A protein surface made largely of loops, with aspartate and glutamate side chains set among leucines and arginines, poses an awkward chemical problem. Its charged groups are already well served by water, so a binder must replace the hydrogen bonds it displaces while also fitting the nonpolar patches between them. Here that surface belonged to a beta-ketoacyl synthase N-terminal domain-containing protein from Paenibacillus, and the binder was a nanobody. Nothing was measured: all structures and outcomes were computed predictions.

The target sequence was: MKTELTFNVLYSGTRSGGENQSLVDIAIAQMEANRQWLTDLDVLVLCHHANTSHAERNCAKIRRALDLLDTLPLTLGHSGSQAFSHALSLLEWLMSGGEYRRAVCILADEEFGQNGLPLPVQENPLSIIEIMPL

The starting nanobody was: QVQLQESGGGLVQPGGSLRLSCAASGSISGINVMGWYRQPPGKQREWVATIKRKDRIKYADSVKGRFAISRDNAKNTVYLQMNDLKPEDTAVYYCNARDDLDVSWGQGTQVTVSS

Folding the sequences together gives this model.
Amino acid sequence: MKTELTFNVLYSGTRSGGENQSLVDIAIAQMEANRQWLTDLDVLVLCHHANTSHAERNCAKIRRALDLLDTLPLTLGHSGSQAFSHALSLLEWLMSGGEYRRAVCILADEEFGQNGLPLPVQENPLSIIEIMPL
Amino acid sequence: QVQLQESGGGLVQPGGSLRLSCAASGSISGINVMGWYRQPPGKQREWVATIKRKDRIKYADSVKGRFAISRDNAKNTVYLQMNDLKPEDTAVYYCNARDDLDVSWGQGTQVTVSS
């Protein structure tokens, strides 16, 4: 049985200036400055428009940097516009059992060129969203 | 690979108490989360309690206030103290342990609450 979810946007912004700081590093910095967002966290979701290897490495990086190794990691790559919808579907099922009651979803929509460097995009949106069952 | 062995199940009257134990052995250094689940007769397995690093603890609503999960790190053992037992607590109780995404399960211990 699925459960209904509610959302609370904790952070919304775009990458500014310095091209050497990825959206993942910005997310880590924001969460370090706001560690109250990490209280009672059960699931960390990374929606990252990158190949699966990048998404998994970056999710591991975030969890290690923020001491969140006891959270359940979920990584979703390939399509930024669809990744959040897929994440919600998984969370609806995951949270129906009562064990998982609070998730933070990081939407870090970066694109990479064939040279492996981030594309020079003026608007690389970053969102950090708290998700809980109703 | 992690090996889990439950013990402490048995037959008890309503209102009674039992203490379950789950001893972990093998490659245990990476375990971050341990927990208890139960499977009542003819029903799906359901979550009971979780203990994480730094003793962050959660309980299912049906057992909150009656059950207590705890850990002895020196013995690599997790306990479930079950008080004020009711017939609906009758189930096979399973311990699990999670190392990142790798989940290990014990074989279960039967708890029966009956007059």
């Amino acid at each position: 049985m699925k459960t209904e979810l509610t959302f609370n946007v904790l952070y919304s912004g775009t990458r500014s200036g310095g091209e050497n700081q990825s959206l993942v590093d910005i997310a880590i910095a924001q969460m370090e400055a706001n560690r109250q967002w990490l209280t009672d966290l059960d699931v960390l979701v990374l929606c990252h428009h990158a190949n699966t290897s990048h998404a998994e490495r970056n999710c591991a990086k975030i969890r290690r940097a923020l001491d969140l190794l006891d959270t359940l990691p979920l990584t979703l790559g390939h399509s930024g516009s669809q990744a959040f919808s897929h994440a919600l579907s998984l969370l609806e099922w995951l949270m129906s059992g009562g064990e998982y009651r609070r998730a933070v979803c990081i939407l870090a929509d970066e694109e990479f060129g064939q040279n492996g460097l981030p594309l020079p995009v003026q608007e690389n949106p970053l969102s950090i969203i708290e998700i809980m069952p109703l | 690979q992690v090996q889990l062995q439950e013990s402490g199940g048995g037959l008890v009257q309503p209102g009674g108490s039992l203490r379950l134990s789950c001893a972990a052995s093998g490659s245990i250094s990476g375990i971050n989360v341990m927990g208890w689940y139960r499977q009542p007769p003819g029903k799906q397995r359901e979550w009971v309690a979780t203990i994480k690093r730094k003793d962050r603890i959660k309980y299912a609503d049906s057992v909150k206030g009656r059950f207590a999960i705890s850990r002895d790190n020196a013995k690599n053992t997790v306990y479930l103290q079950m008080n004020d037992l009711k017939p609906e607590d009758t189930a096979v109780y399973y311990c699990n342990a999670r190392d990142d995404l790798d989940v290990s399960w014990g074989q279960g211990t039967q708890v029966t609450v009956s007059s």

Numbering ran sequentially along each chain, without an antibody numbering scheme. In the starting model, the nanobody's CDR2 loop faced target Asp42 and Asp67, CDR1 lay against Leu69 and Asp70, CDR3 reached Arg63, Asp70 and Pro73, and the framework met Gly98 and Glu99.

The first trial made Lys52Arg in CDR2, where the lysine formed a salt bridge with target Asp42 and rested against Asp70. The variant's predicted binding paralleled that of the starting design. Arginine made the same contacts, suggesting that either positive side chain could serve, and the lysine stayed.

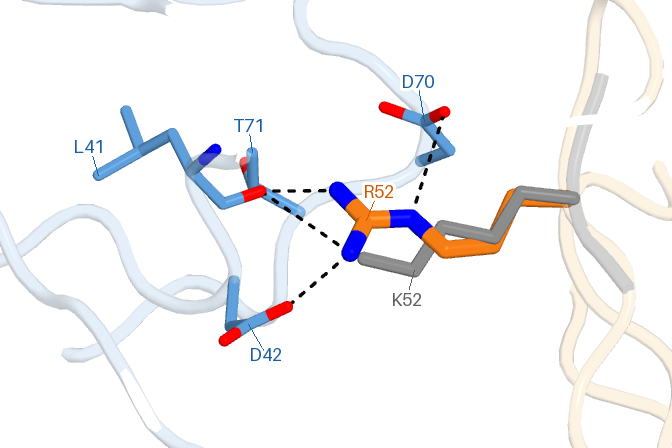
Lys52Arg is shown with the old side chain in gray, the new one in orange, and target Leu41, Asp42, Asp70 and Thr71 in blue. Here and below, any dashes link polar atoms that lie close in one sampled model; some don't hold up in repeat predictions, and the text doesn't count them.

Thr50Ser removed a methyl group from a CDR2 threonine that hydrogen-bonded to target Glu99. The predicted effect was weaker binding, and the substitution was dropped. Serine kept the bond, but binder Arg98 lost both its hydrogen bond to the target Asp70 backbone and its proximity to Arg63. The methyl group may have helped to position the surrounding interface.

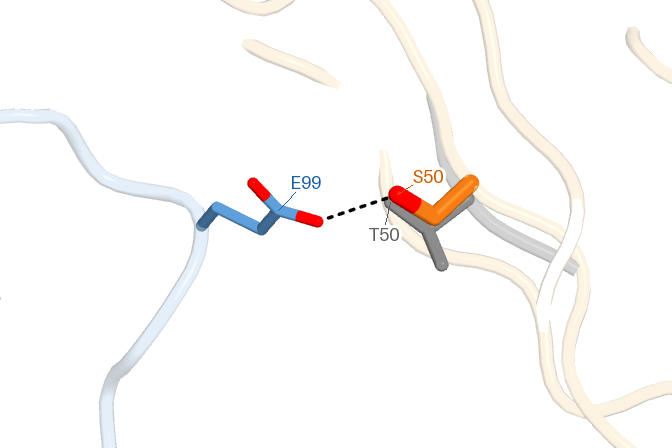
Thr50Ser is shown beside target Glu99.

Arg56Lys altered a CDR2 residue that only grazed target Asp40. Introduced into the starting design, it roughly preserved modelled binding. Lysine found no consistent partner, as might be expected at the edge of an interface, and it was not adopted.

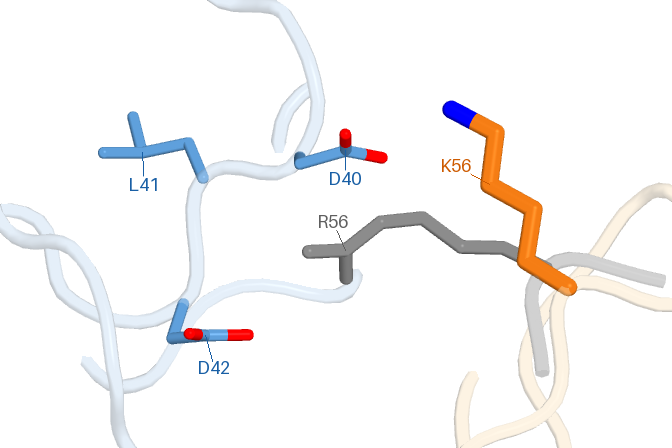
Arg56Lys is shown near target Asp40, Leu41 and Asp42.

Thr50Arg exchanged the small hydrogen-bonding partner of target Glu99 for a long, charged side chain. This pushed predicted binding downward, so threonine remained. Arginine formed a salt bridge with target Asp42 in place of the Glu99 bond, and binder Val33 lost contact with target Asp70. Since binder Lys52 and Lys58 already paired with Asp42, another charge there probably offered too little to repay the disturbed fit.

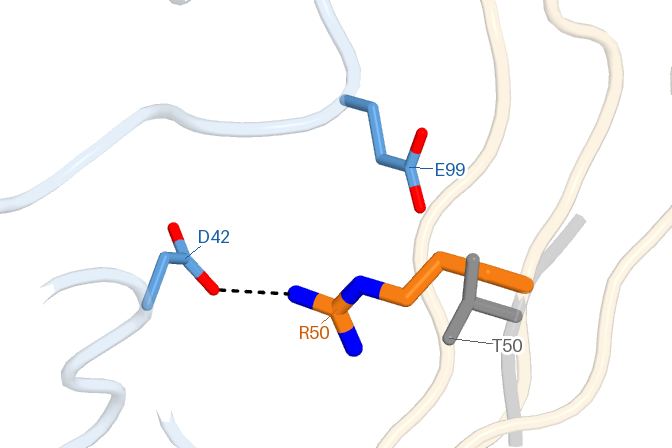
Thr50Arg is shown with target Asp42 and Glu99.

Arg53Met replaced a CDR2 arginine that formed a salt bridge with target Asp67. The prediction classed it as about neutral for affinity, and it was not kept. Methionine merely brushed target Asp70, which suggested that the salt bridge had been worth little. Charge pairs exposed to water often are.

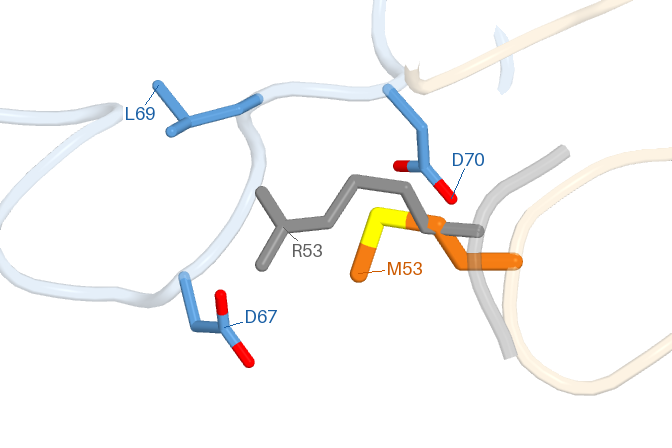
Arg53Met is shown near target Asp67, Leu69 and Asp70.

Arg53Tyr put an aromatic ring in place of the same partner of target Asp67. Computed binding about matched that of the starting design, which again stayed in place. Tyrosine hydrogen-bonded to Asp67 and lay against Asp70. With arginine, methionine and tyrosine faring alike, this position appeared tolerant.

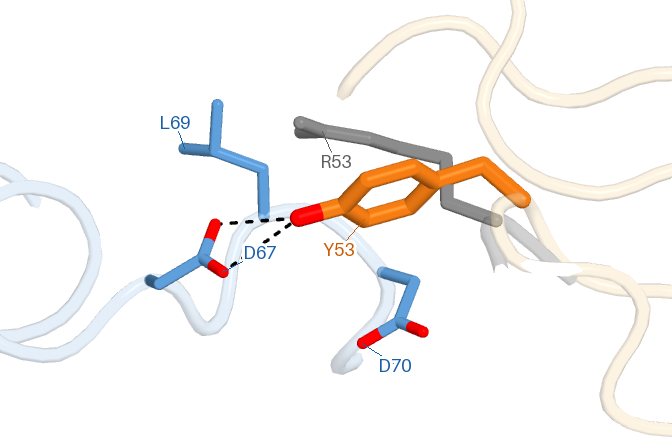
Arg53Tyr is shown near target Asp67, Leu69 and Asp70.

Leu101Ala shortened a CDR3 side chain that leaned on target Pro73. The expected effect was stronger binding, and this variant became the best design so far. Alanine still touched Pro73. A methyl group was apparently enough, and removing the extra bulk may have let the loop settle more comfortably.

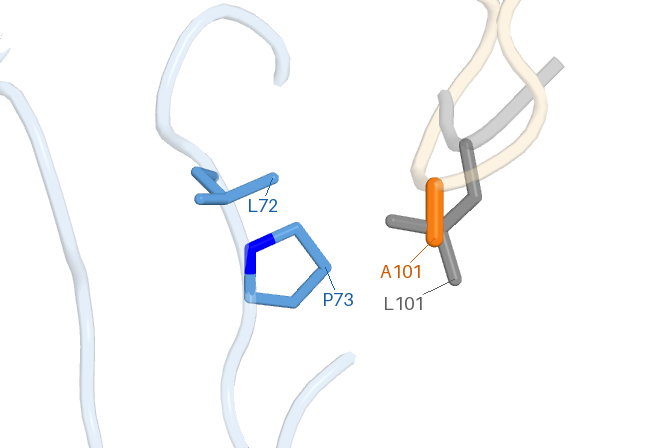
Leu101Ala is shown beside target Leu72 and Pro73.

With Ala101 carried forward, the next trial made Arg98Leu. This CDR3 arginine now hydrogen-bonded to the backbone of target Asp70 and Thr71 and lay against Leu72, though it also sat near the like charge of target Arg63. Built into the best design so far, the substitution greatly loosened predicted binding and was rejected. The nanobody could no longer be placed reliably on the target, so no new contacts could be read. Leucine's side chain cannot donate hydrogen bonds, a plausible cause of the loss.

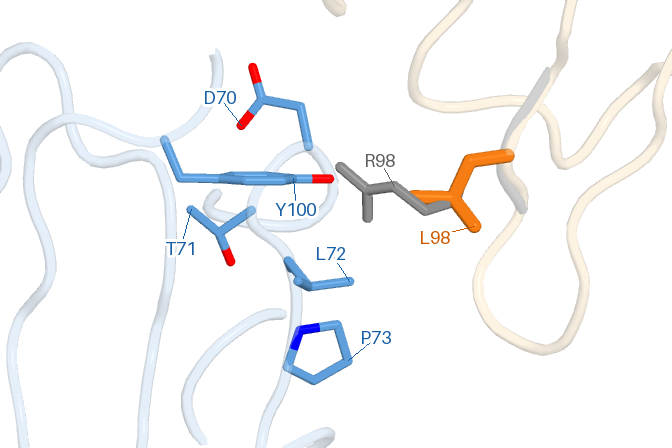
Arg98Leu is overlaid on the earlier design's pose, with target Asp70, Thr71, Leu72, Pro73 and Tyr100.

Arg98Val put a smaller, branched residue in place of the same backbone-binding arginine. It drove computed binding sharply downward and was also discarded. Again the model gave no dependable arrangement of the complex. Any relief from repulsion by target Arg63 seemed to count for much less than arginine's contacts.

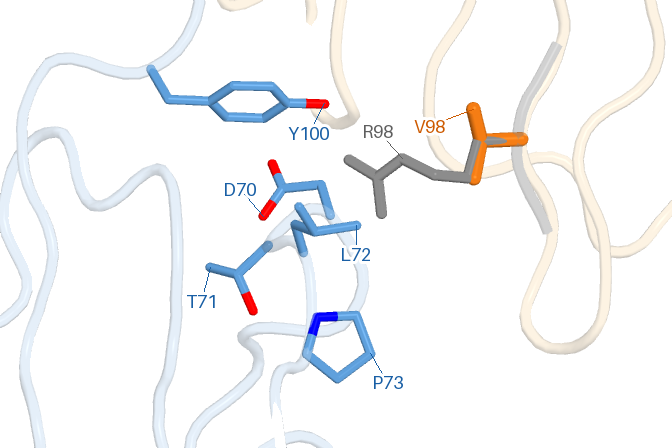
Arg98Val is overlaid on the earlier design's pose, with target Asp70, Thr71, Leu72, Pro73 and Tyr100.

Lys58Arg changed a CDR2 lysine that paired with target Asp42 and lay close to target Arg101. It was predicted to be roughly affinity-neutral, and lysine was retained. Arginine kept both relationships and also pressed against Arg101, which binder Trp47 ceased to touch. Binder Arg53 regained a salt bridge to target Asp67 that had been absent after Leu101Ala. These exchanges may have been minor or may have offset one another.

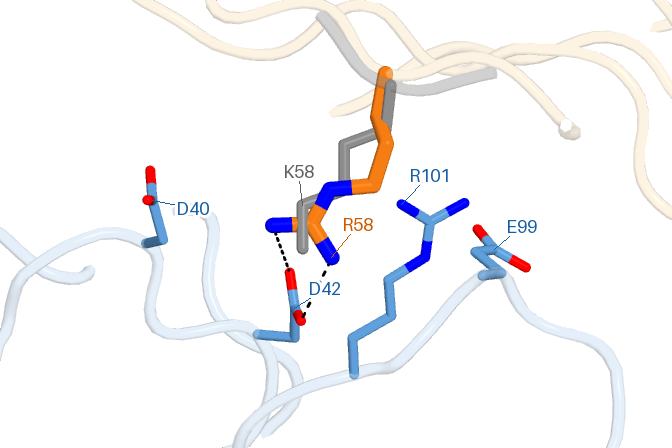
Lys58Arg is shown with target Asp40, Asp42, Glu99 and Arg101.

Val33His replaced a CDR1 valine that rested on target Asp70. In predicted binding, the variant underperformed the best design so far and was set aside. Histidine hydrogen-bonded to target Glu99 instead, binder Arg53 gained contacts with Asp67 and Asp70, and binder Trp47 lost touch with target Arg101. The new contacts apparently did not make up for valine's compact fit.

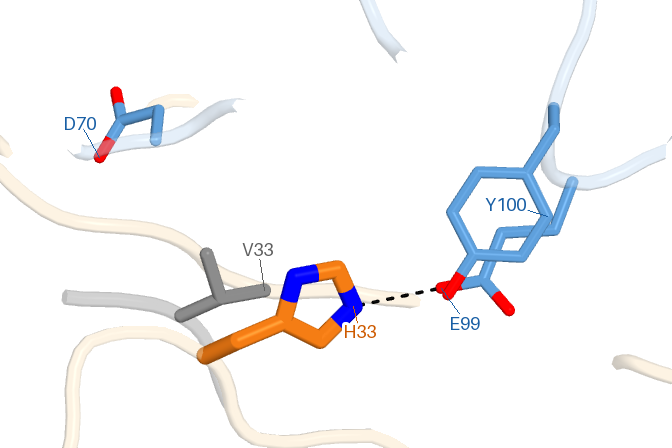
Val33His is shown with target Asp70, Glu99 and Tyr100.

Asp100Gly removed a CDR3 side chain that formed a salt bridge with target Arg63. The modelled effect was stronger binding, making Asp100Gly+Leu101Ala the best design so far. Glycine only skimmed target Arg63, Leu72 and Pro73, but binder Arg98 was no longer close to Arg63. Glycine's flexibility may have eased the loop's shape, or the aspartate may have been holding Arg63 uncomfortably near Arg98.

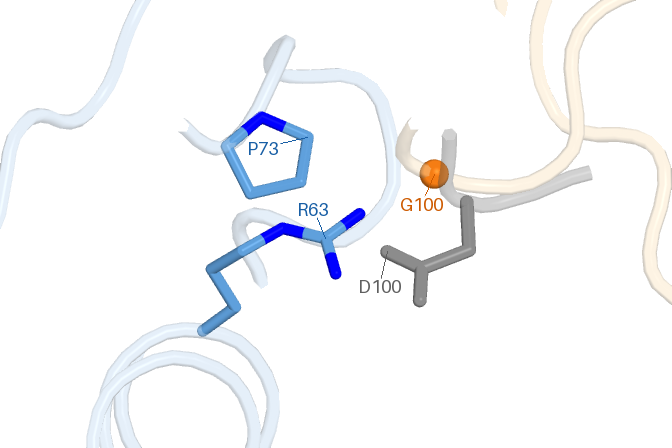
Asp100Gly is shown near target Arg63 and Pro73.

Arg98Leu was then tried in this new background, where the arginine still bonded to the backbone of target Asp70 and Thr71 and touched Leu72. Engineered into this design, it severely loosened predicted binding and was not kept. No trustworthy model of the complex emerged, suggesting that the altered loop still depended on its arginine.

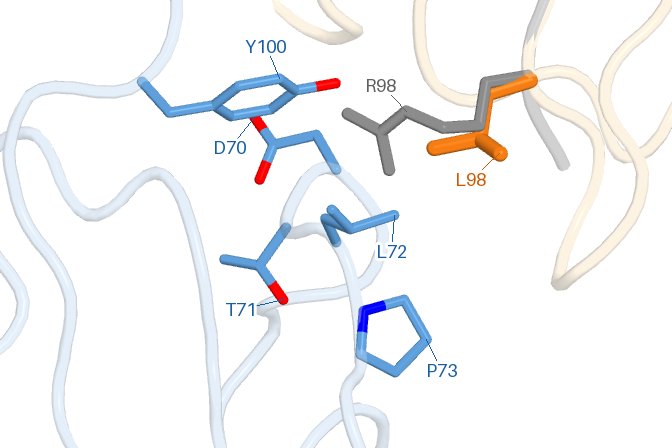
Arg98Leu is overlaid on the earlier design's pose, beside target Asp70, Thr71, Leu72, Pro73 and Tyr100.

Arg98His offered that same stretch of target backbone a polar ring. It sent computed binding far downward, and arginine stayed. Histidine made only glancing contact with target Leu72 and Tyr100, and binder Tyr59 lost a backbone hydrogen bond with target Arg101. The position seemed to require both reach and hydrogen-bond donors, perhaps with a positive charge, a combination that leucine, valine and histidine all lacked.

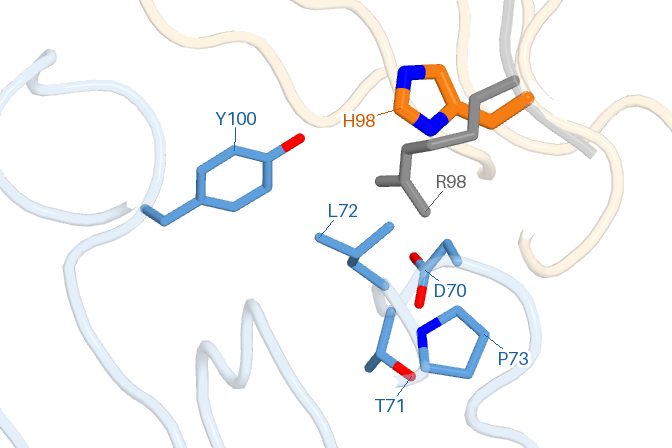
Arg98His is shown with target Asp70, Thr71, Leu72, Pro73 and Tyr100.

Asn32Thr changed a CDR1 residue that lay against target Leu69 and Asp70. The prediction classed it as affinity-enhancing, and it joined the best design so far. Threonine kept that packing and added hydrogen bonds to Asp70 and the Leu69 backbone. Nearby, binder Arg53 gained packing and a salt bridge with Asp70, while binder Lys54 and Arg56 lost salt bridges to target Asp67 and Asp70, respectively. A well-placed hydroxyl on a short side chain was the likely benefit, though the rearranged charges could have contributed.

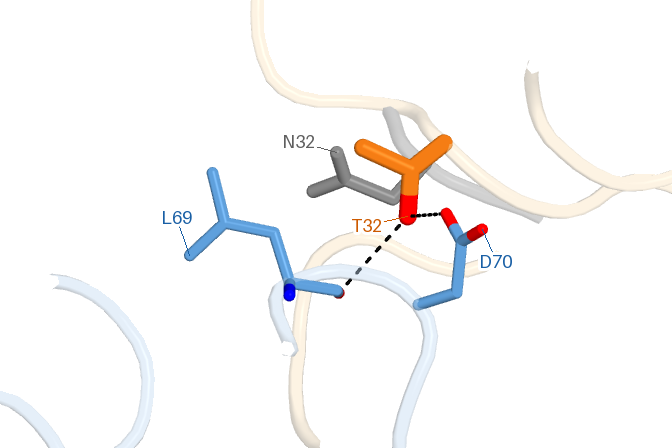
Asn32Thr is shown beside target Leu69 and Asp70.

Ala101Trp placed a large aromatic side chain where alanine touched target Pro73. The variant's modelled binding fell short of the best design so far, and alanine was kept. Tryptophan lay against target Leu72 and Pro73 and hydrogen-bonded to the Pro73 backbone, and binder Lys52, Lys54 and Arg98 gained polar contacts. However, target Asp70 lost its hydrogen bond with binder Thr32 and its contacts with binder Arg53. As with leucine, bulk here may have compromised the fit elsewhere.

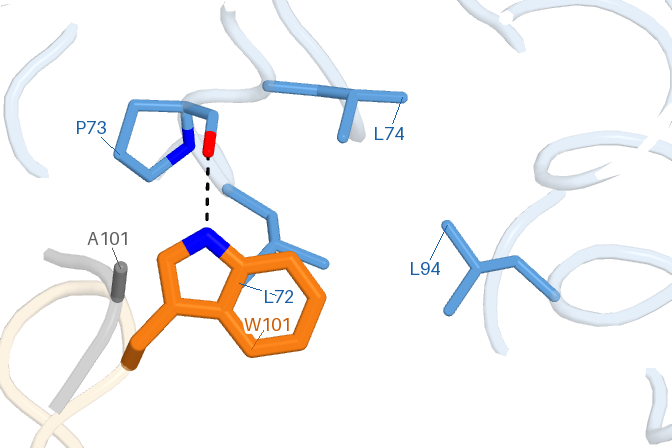
Ala101Trp is shown with target Leu72, Pro73, Leu74 and Leu94.

The best design overall was Asn32Thr+Asp100Gly+Leu101Ala. It was predicted to bind far better than the starting nanobody, and its interface was modelled with confidence.

Its sequence was: QVQLQESGGGLVQPGGSLRLSCAASGSISGITVMGWYRQPPGKQREWVATIKRKDRIKYADSVKGRFAISRDNAKNTVYLQMNDLKPEDTAVYYCNARDGADVSWGQGTQVTVSS

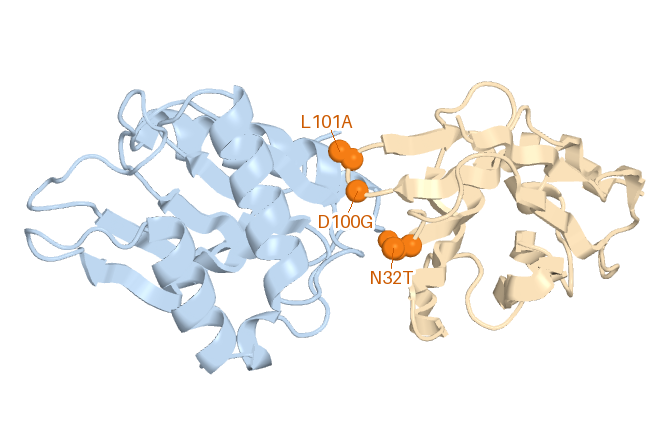
The final complex is shown with the target in pale blue, the binder in pale orange, and the Asn32Thr+Asp100Gly+Leu101Ala positions as orange spheres.

Taken together, the predictions favored a binder that gripped the target loop from Leu69 to Pro73. The clearest requirement was arginine at binder position 98, reaching the backbone of target Asp70 and Thr71. Around it, the models preferred small residues: threonine at 32 to hydrogen-bond with target Leu69 and Asp70, valine at 33 against Asp70, glycine at 100, and alanine at 101 against Pro73. They also favored threonine at 50 facing target Glu99, beside framework Tyr37 and Trp47, which were never varied. Either lysine or arginine at binder positions 52 and 58 suited target Asp42, while 53 and 56 tolerated the changes tried.

The predictions argued against replacing binder Arg98, Thr50 or Val33 with any of the alternatives tested, and against bulk at 101. They also cautioned against judging a substitution by its new salt bridges or hydrogen bonds alone, since on this surface their value appeared to depend on how the rest of the binder fitted.